Student: The target is a RelE/StbE-family mRNA interferase toxin from Nitrososphaerota, part of a type II toxin-antitoxin system, and the binder is an antibody Fv.

Target sequence: MEKYRIQVARRFEKDFRTLDWEMKRRADSIIRRLEAEPFIGKPLRGELKGKRSLRIGNYRIIYVIDEKNRIITLLTIRPRRTAYR

Starting design: VH: QVQLVQSGAEVKKPGSSVKVSCKASGGSNKHAEYGWVRQAPGQGLEWVGSVFPLYNAANYARKFQGRVTITADKSSNIAYMELTSLRFEDTAVYYCARDQPLLSNNKEPSVTFAFAVWGQGTTVTVSS VL: QSALTQPPSASGSPGQSVTISCTGTYNDVGDFTRISWYQQHAGKVPKLMIFEVSKRPSGVPDRFSGSKSGNTASLTVSGLQAEDEADYYCSSFDAALGEDVFGGGTKLTVL

Predicted structure:
């Protein structure tokens, strides 16, 4: 089965650069899994409906899947928070 | 199989700059981390820094912070290391190196901080 | 201290086993599963021999093995052969510095 392709939004690039280097490597490792297993992230609801969340330690990656074109777009990586914003 | 080919040898004066290129060919994984490792004559290996081209994100050894910039061109599969304010002590062979994720069917590779593929090296000589 | 410490030299006779140590300091191996070993013959580029403590890349003979205990990783070369004469470097991520580090290297001599 062919893998999905990864696209990276500008916001994701900015967020990724703020991570320490170990977290960058952990995030990259998990993202490599998405190429083969695009649906392992948790589906989101509400205003984020249609997006998925993938947890990495104290962070989560928000992404979307285009199944027709086999593309994953990484939107943002941000701290997990119990408080809303 | 991924191959890394580096730009040719450089002879530079103190205070100048050098930019070494590393072109990757072959392979199927675009997530690779490219590292730069140098070796002064008769000395050991020393990590200079690394870049994740997909995210345009680099990290540098503290020793080189402020003098090194590591970049990558996602479209051309070329990584670059630029070192400025050159000193005699920067005379070394500069290697680019790349991880190679180990993929199994359902078993995902662990994060490896290992450089499986090495370029041929670029000799940078700093001489007046 | 963030350095990885290796003995500067090691030696053995053909057919014997030699073990090269790589000892970290506090927080230097934030994840000790990321230890790797490189072989470098004189005038050649480094070659990855062991990654993730004990895994061998394709093409590396099984007489090269890796292990760890506490803050010390070990590379063991069994059935020592003349071509094993080389410099050996361990490497890991140093969490305190946020950097990759190499050990100082061990020159292995086959007697």
């Amino acid at each position: 089965m062919e893998k999905y392709r990864i696209q990276v939004a500008r916001r994701f690039e900015k967020d990724f650069r703020t991570l320490d280097w170990e977290m960058k490597r952990r995030a990259d490792s998990i993202i490599r899994r998405l190429e083969a297993e695009p649906f392992i992230g948790k589906p989101l609801r509400g205003e984020l409906k249609g997006k998925r969340s993938l947890r990495i330690g104290n962070y989560r990656i928000i992404y979307v899947i285009d199944e027709k074109n086999r593309i994953i777009t990484l939107l943002t990586i941000r701290p997990r928070r119990t408080a809303y914003r | 199989q991924v191959q890394l080919v580096q730009s040719g040898a450089e002879v530079k004066k103190p205070g100048s700059s050098v930019k070494v290129s590393c072109k990757a060919s072959g392979g199927s994984n675009k997530h690779a981390e490219y590292g730069w490792v140098r070796q002064a004559p008769g000395q050991g290996l020393e990590w200079v820094g690394s870049v994740f081209p997909l995210y345009n994100a680099a990290n540098y050894a503290r020793k080189f912070q402020g003098r090194v910039t590591i970049t990558a061109d996602k479209s051309s599969n070329i990584a670059y290391m630029e070192l400025t304010s050159l000193r005699f002590e920067d005379t070394a062979v500069y290697y680019c190196a790349r991880d190679q994720p180990l993929l199994s069917n359902n078993k995902e590779p662990s994060v490896t901080f290992a450089f499986a593929v090495w370029g041929q090296g670029t000799t940078v000589t700093v001489s007046s | 201290q963030s350095a990885l410490t290796q003995p500067p030299s090691a030696s053995g006779s053909p057919g014997q086993s030699v073990t090269i140590s790589c000892t970290g300091t506090y927080n230097d191996v934030g994840d000790f599963t990321r230890i790797s070993w490189y072989q470098q013959h004189a005038g050649k580029v480094p070659k990855l021999m062991i990654f993730e403590v004990s895994k061998r890349p394709s093409g590396v003979p099984d007489r090269f093995s890796g292990s760890k205990s506490g803050n010390t990783a070990s590379l063991t070369v069994s059935g020592l052969q003349a071509e094993d004469e080389a410099d050996y470097y361990c490497s890991s991520f140093d969490a305190a510095l946020g950097e990759d580090v190499f050990g100082g290297g061990t020159k292995l001599t086959v007697l």

Where is the site?

Tutor: It is mostly helical, spanning target F12 to E35, with strand residues including I6 and V8. Numbering is sequential along each chain; binder residues carry VH or VL, and all others are the target's. All structures and binding effects here are predictions, not measurements.

Student: The first step is VH N59E/F113Y. VH N59, in CDR-H2, rests against W21, and VH F113, in CDR-H3, against R25. What happens?

Tutor: Predicted affinity drops sharply, and no reliable complex emerges. A charge beside W21 or an added hydroxyl near R25 could be responsible.

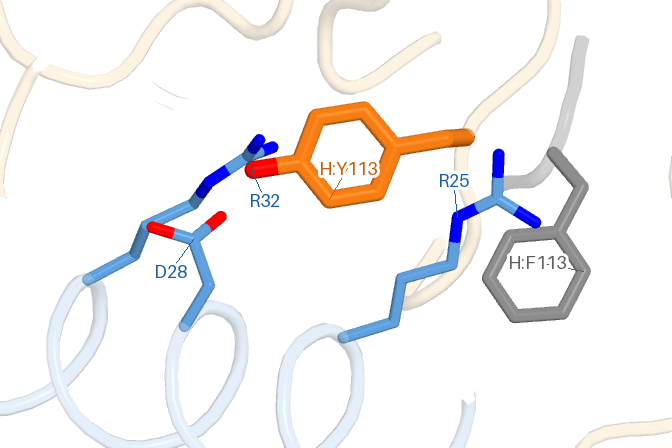
VH F113Y overlaid on the earlier pose near R25, D28 and R32, with the old side chain gray, the new one orange and target residues blue. Here and below, any dashes link polar atoms that lie close in one sampled model; the text follows the consensus of the predictions, so the two can differ.

Student: What about VH A57R/D99E? The alanine touches F16, and the aspartate forms a salt bridge with R32.

Tutor: This is predicted to weaken binding. VH R57 keeps F16 but approaches the like-charged R17, while VH E99 loses the bridge and sits near D28. Repulsion at either place may contribute.

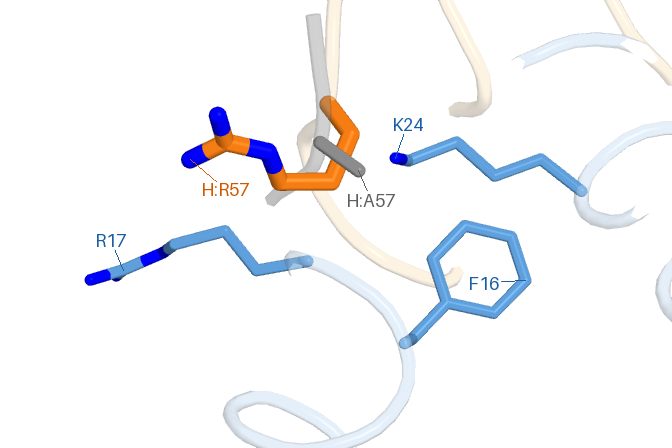
VH A57R with target F16, R17 and K24.

Student: Next is VH F52S/S110A. VH F52 lies among F16, W21, K24, R25 and D28; VH S110 has no stable contact.

Tutor: The modelled interface deteriorates badly, leaving the docking uncertain. Losing the central ring is the likelier cause, since serine cannot fill its space.

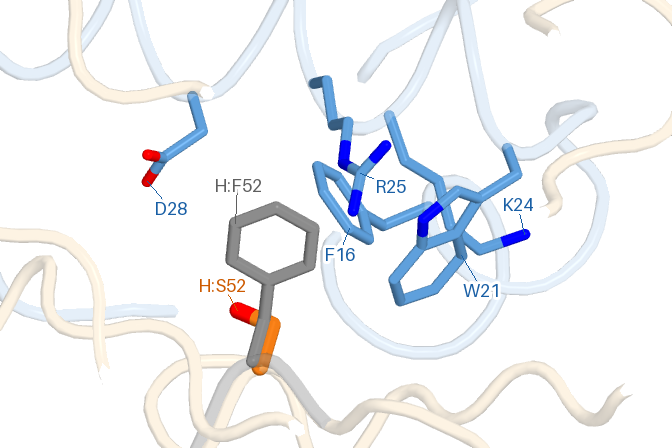
VH F52S overlaid on the earlier pose, with F16, W21, K24, R25 and D28.

Student: And VH F52A/Y55W? Beside that same phenylalanine, VH Y55 contacts V8, F12, F16 and I31 and hydrogen-bonds to D28.

Tutor: Predicted affinity is far lower, without a trustworthy pose. Alanine may leave a cavity and tryptophan may crowd its surroundings, but their effects cannot be separated.

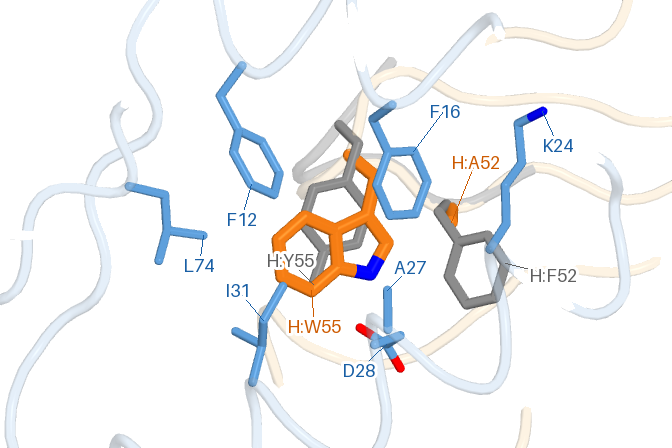
VH F52A/Y55W overlaid on the earlier pose, with target residues including F12, F16, D28 and I31.

Student: VL G98I changes a CDR-L3 glycine that only grazes W21.

Tutor: That alone is expected to hurt greatly, and the Fv finds no convincing placement. The loop may need glycine's backbone freedom, or lack room for isoleucine.

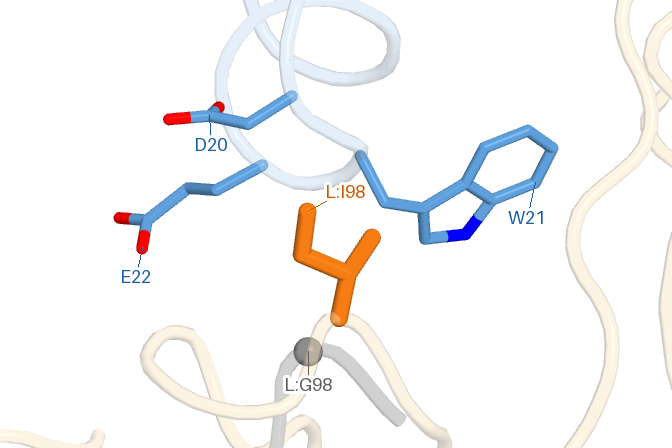
VL G98I overlaid on the earlier pose, with D20, W21 and E22.

Student: How does VH N59T fare, replacing the asparagine against W21?

Tutor: Predicted affinity decreases steeply, again with no dependable complex. Threonine branches right next to the backbone, which may fit poorly beside the tryptophan.

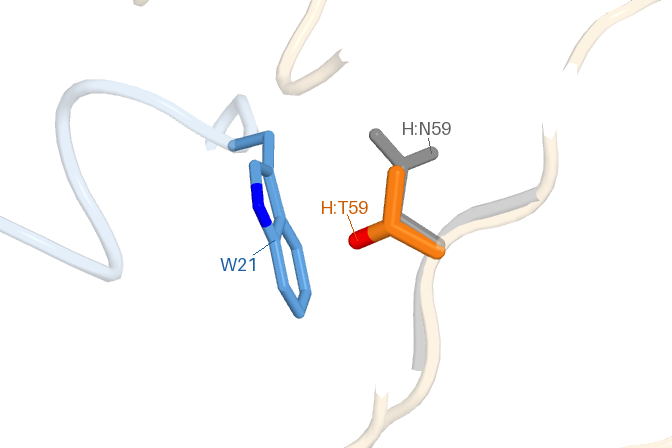
VH N59T overlaid on the earlier pose beside W21.

Student: Then comes VH A32G/N59A. VH A32, in CDR-H1, brushes R32, and VH N59 again starts against W21.

Tutor: The pair is predicted to strengthen binding and becomes the current lead. VH A59 retains W21, and the VH G32 backbone hydrogen-bonds to D28, although VH D99 now sits near that like charge. Removing a methyl may let CDR-H1 settle closer, but neither substitution is isolated.

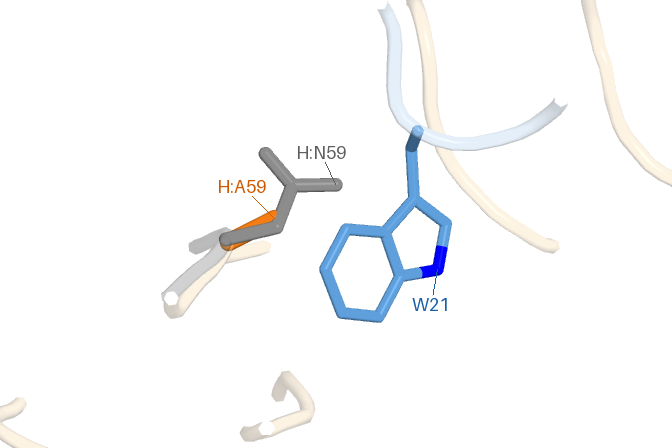
VH N59A beside target W21.

Student: What of VH F52Y/Y55W/F113H? The first two rings cover the F16 and D28 region, and VH F113 now touches E22, R25 and R26.

Tutor: Predicted affinity is much lower than the current lead's. The pose shifts: VH Y52 loses F16 and K24, VH H113 keeps only R25, and the VH G32 hydrogen bond disappears. VH W55 still bonds to D28, but the larger rings may displace their neighbours.

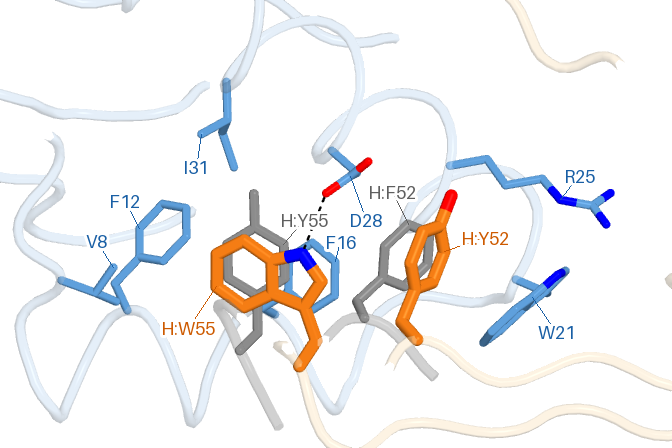
VH F52Y/Y55W with target residues including F12, F16, W21 and D28.

Student: VH G32H/A59V/F113E alters the glycine bonded to D28, the alanine on W21 and the ring against R25.

Tutor: It is expected to hurt severely, and no credible pose results. Valine branches like threonine, and histidine adds bulk near D28, but any of these substitutions could be at fault.

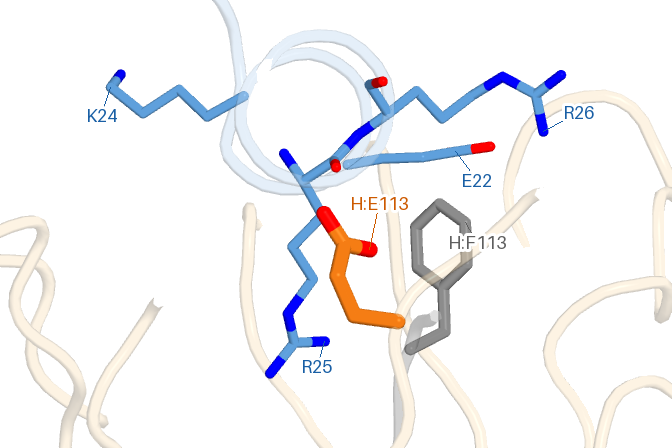
VH F113E overlaid on the earlier pose, with E22, K24, R25 and R26.

Student: Consider VH H31T/Q100S/F113D. VH H31 touches I6 and R32 and hydrogen-bonds to E35, VH Q100 skims R32, and VH F113 meets E22, R25 and R26.

Tutor: Predicted affinity is about the same, so the current lead stays. VH T31 keeps only R32 and VH S100 makes no lasting contact, while VH D113 forms a salt bridge with R25 that may offset those losses.

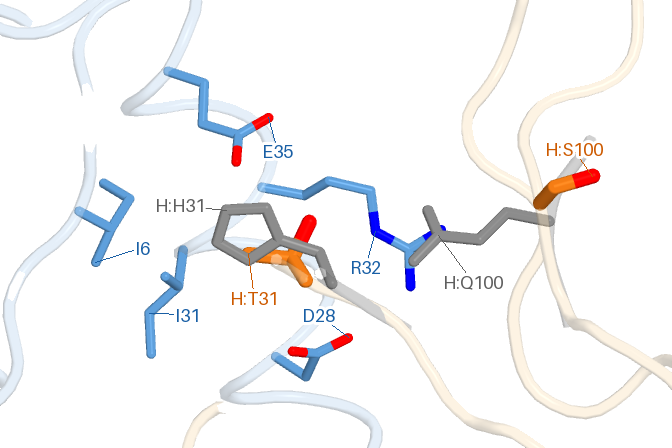
VH H31T/Q100S with I6, D28, I31, R32 and E35.

Student: In VH S50L/L54D/N106Q, the serine contacts W21, the leucine contacts V8, and the asparagine has no steady partner.

Tutor: The modelled interface deteriorates greatly, with no reliable docking. Aspartate is a poor chemical match for V8, and leucine might crowd W21.

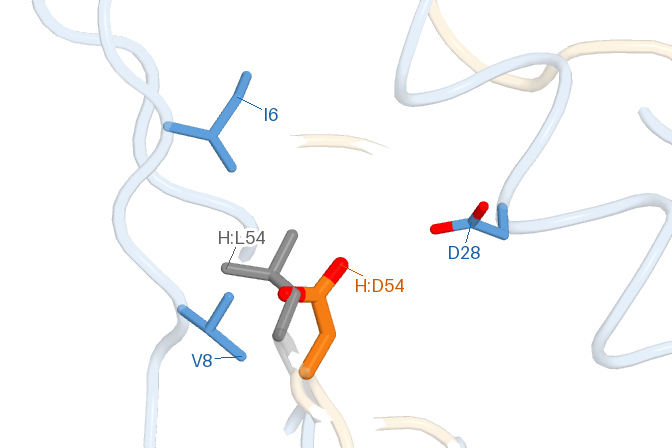
VH L54D overlaid on the earlier pose, with I6, V8 and D28.

Student: And VH Y55M/F113E, replacing the tyrosine bonded to D28 and the phenylalanine along R25?

Tutor: Binding is predicted to weaken substantially. VH M55 retains much of the hydrophobic contact but loses V8 and the D28 hydrogen bond; the VH G32 bond goes too. VH E113 hardly reaches R25, so apparently a negative charge there does not guarantee a bridge.

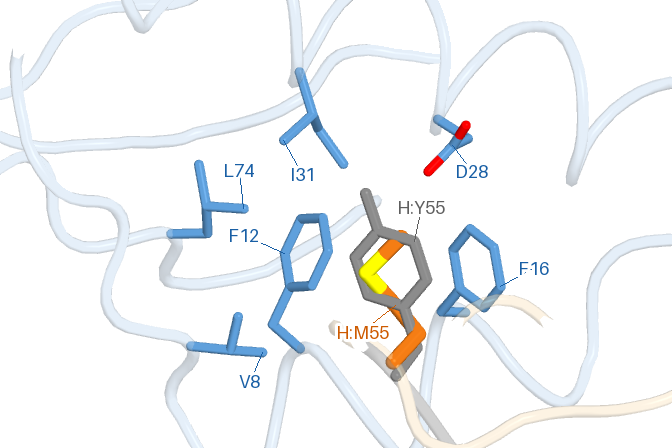
VH Y55M with V8, F12, F16, D28, I31 and L74.

Student: VL F93Y adds a hydroxyl to a CDR-L3 ring lying against E22.

Tutor: Predicted affinity increases, and this becomes the current lead. Tyrosine still lies against E22 with no new hydrogen bond, so the contacts do not explain the gain, though a hydroxyl may suit these polar surroundings.

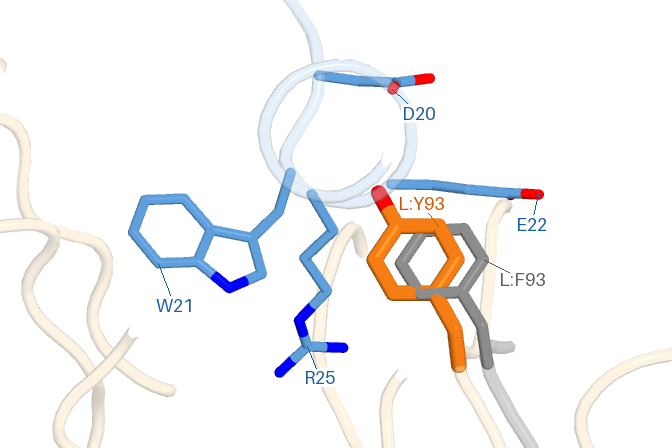
VL F93Y with D20, W21, E22 and R25.

Student: What about VH K30R/A59N? The lysine has no regular contact, and the alanine touches W21.

Tutor: Predicted affinity hardly changes, and neither substitution is kept. VH R30 just reaches E35, and VH N59 touches W21 as alanine does. This hints that the earlier gain owes more to VH G32.

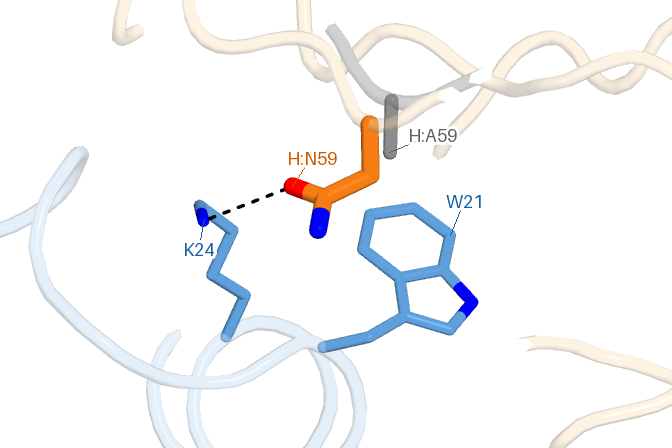
VH A59N with W21 and K24.

Student: Next, VH F52Y/F115L with VL R34E. VH F52 sits between F16 and R25, VH F115 grazes R25, and VL R34, in CDR-L1, bridges to E22.

Tutor: Predicted affinity falls a long way, and the pose is unresolved. The charge reversal probably turns attraction to E22 into repulsion, and tyrosine at VH 52 is again a suspect.

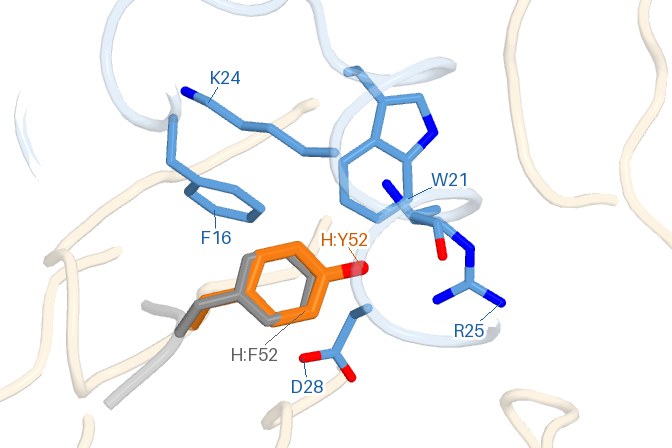
VH F52Y overlaid on the earlier pose, with F16, W21, K24, R25 and D28.

Student: And VH A57Y/D99E/F113V? Here the alanine touches F16 and K24, the aspartate bridges to R32, and the phenylalanine contacts R25.

Tutor: The combination is expected to hurt. VH Y57 adds R17 and VH E99 keeps the bridge, but VH V113 nearly loses R25. Contacts from VH H31 to R32 and VH E33 to W21 also vanish, and these losses may outweigh the additions.

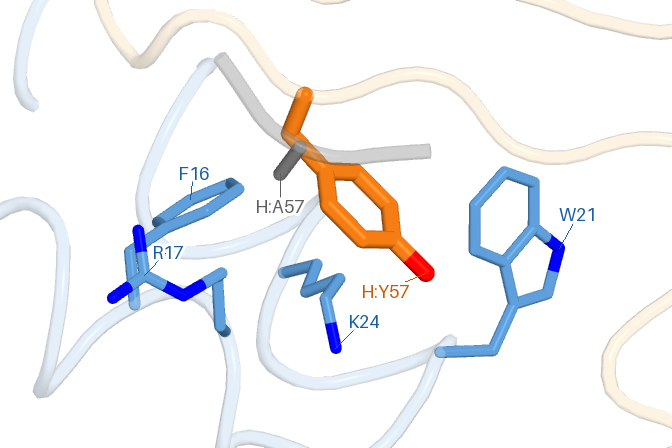
VH A57Y with F16, R17, W21 and K24.

Student: Then VH A59N with VL A95K/D100G. VH A59 touches W21, VL A95 has no steady contact, and VL D100 forms a salt bridge with R25.

Tutor: The modelled interface improves, giving a new lead with a shifted pose. VL K95 bridges to E22, and VH N59 hydrogen-bonds to K24. VL G100 gives up R25, but VH D99 pairs with it and escapes D28, to which VH H31 now bonds. Better charge pairing is a plausible reason, though no single substitution can take the credit.

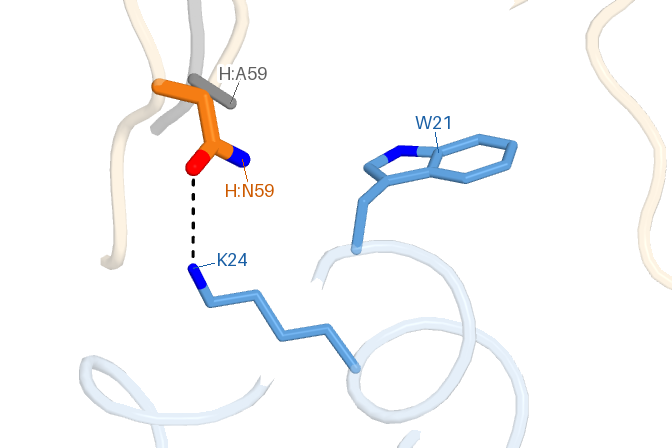
VH A59N with target W21 and K24.

Student: Which design is best overall?

Tutor: That last one, with predicted affinity far higher than the start's and a confidently modelled interface. It carries VH A32G and VL F93Y/A95K/D100G, with VH 59 back to asparagine.

Final design: VH: QVQLVQSGAEVKKPGSSVKVSCKASGGSNKHGEYGWVRQAPGQGLEWVGSVFPLYNAANYARKFQGRVTITADKSSNIAYMELTSLRFEDTAVYYCARDQPLLSNNKEPSVTFAFAVWGQGTTVTVSS VL: QSALTQPPSASGSPGQSVTISCTGTYNDVGDFTRISWYQQHAGKVPKLMIFEVSKRPSGVPDRFSGSKSGNTASLTVSGLQAEDEADYYCSSYDKALGEGVFGGGTKLTVL

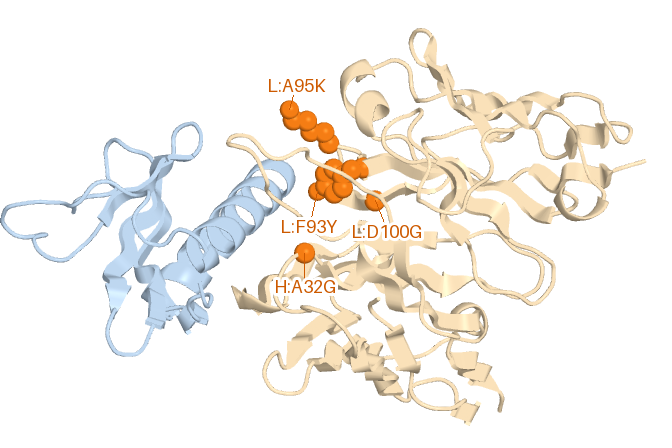
The whole final complex, with the target pale blue, the binder pale orange and side chains that differ from the start as orange spheres.

Student: So what does this target want from a binder?

Tutor: The predictions favor a hydrophobic CDR-H2 core: VH F52 between F16, W21 and R25, VH L54 against I6 and V8, and VH Y55 covering F12 and I31 while bonding to D28. D28 also takes hydrogen bonds from VH H31 and the VH G32 backbone. Around this core they favor complementary charges, with VH E33 and VH D99 at R25, VH E108 at R26, and VL R34 and VL K95 at E22. Tyrosine is preferred to phenylalanine at VL 93, and alanine or asparagine fits VH 59.

The clearest things to avoid are threonine at VH 59 and isoleucine in place of VL G98. With less certainty, because the substitutions come in groups, the predictions also disfavor replacing VH F52 or VH Y55, enlarging VH A57, lengthening VH D99, and placing acids against V8 or E22.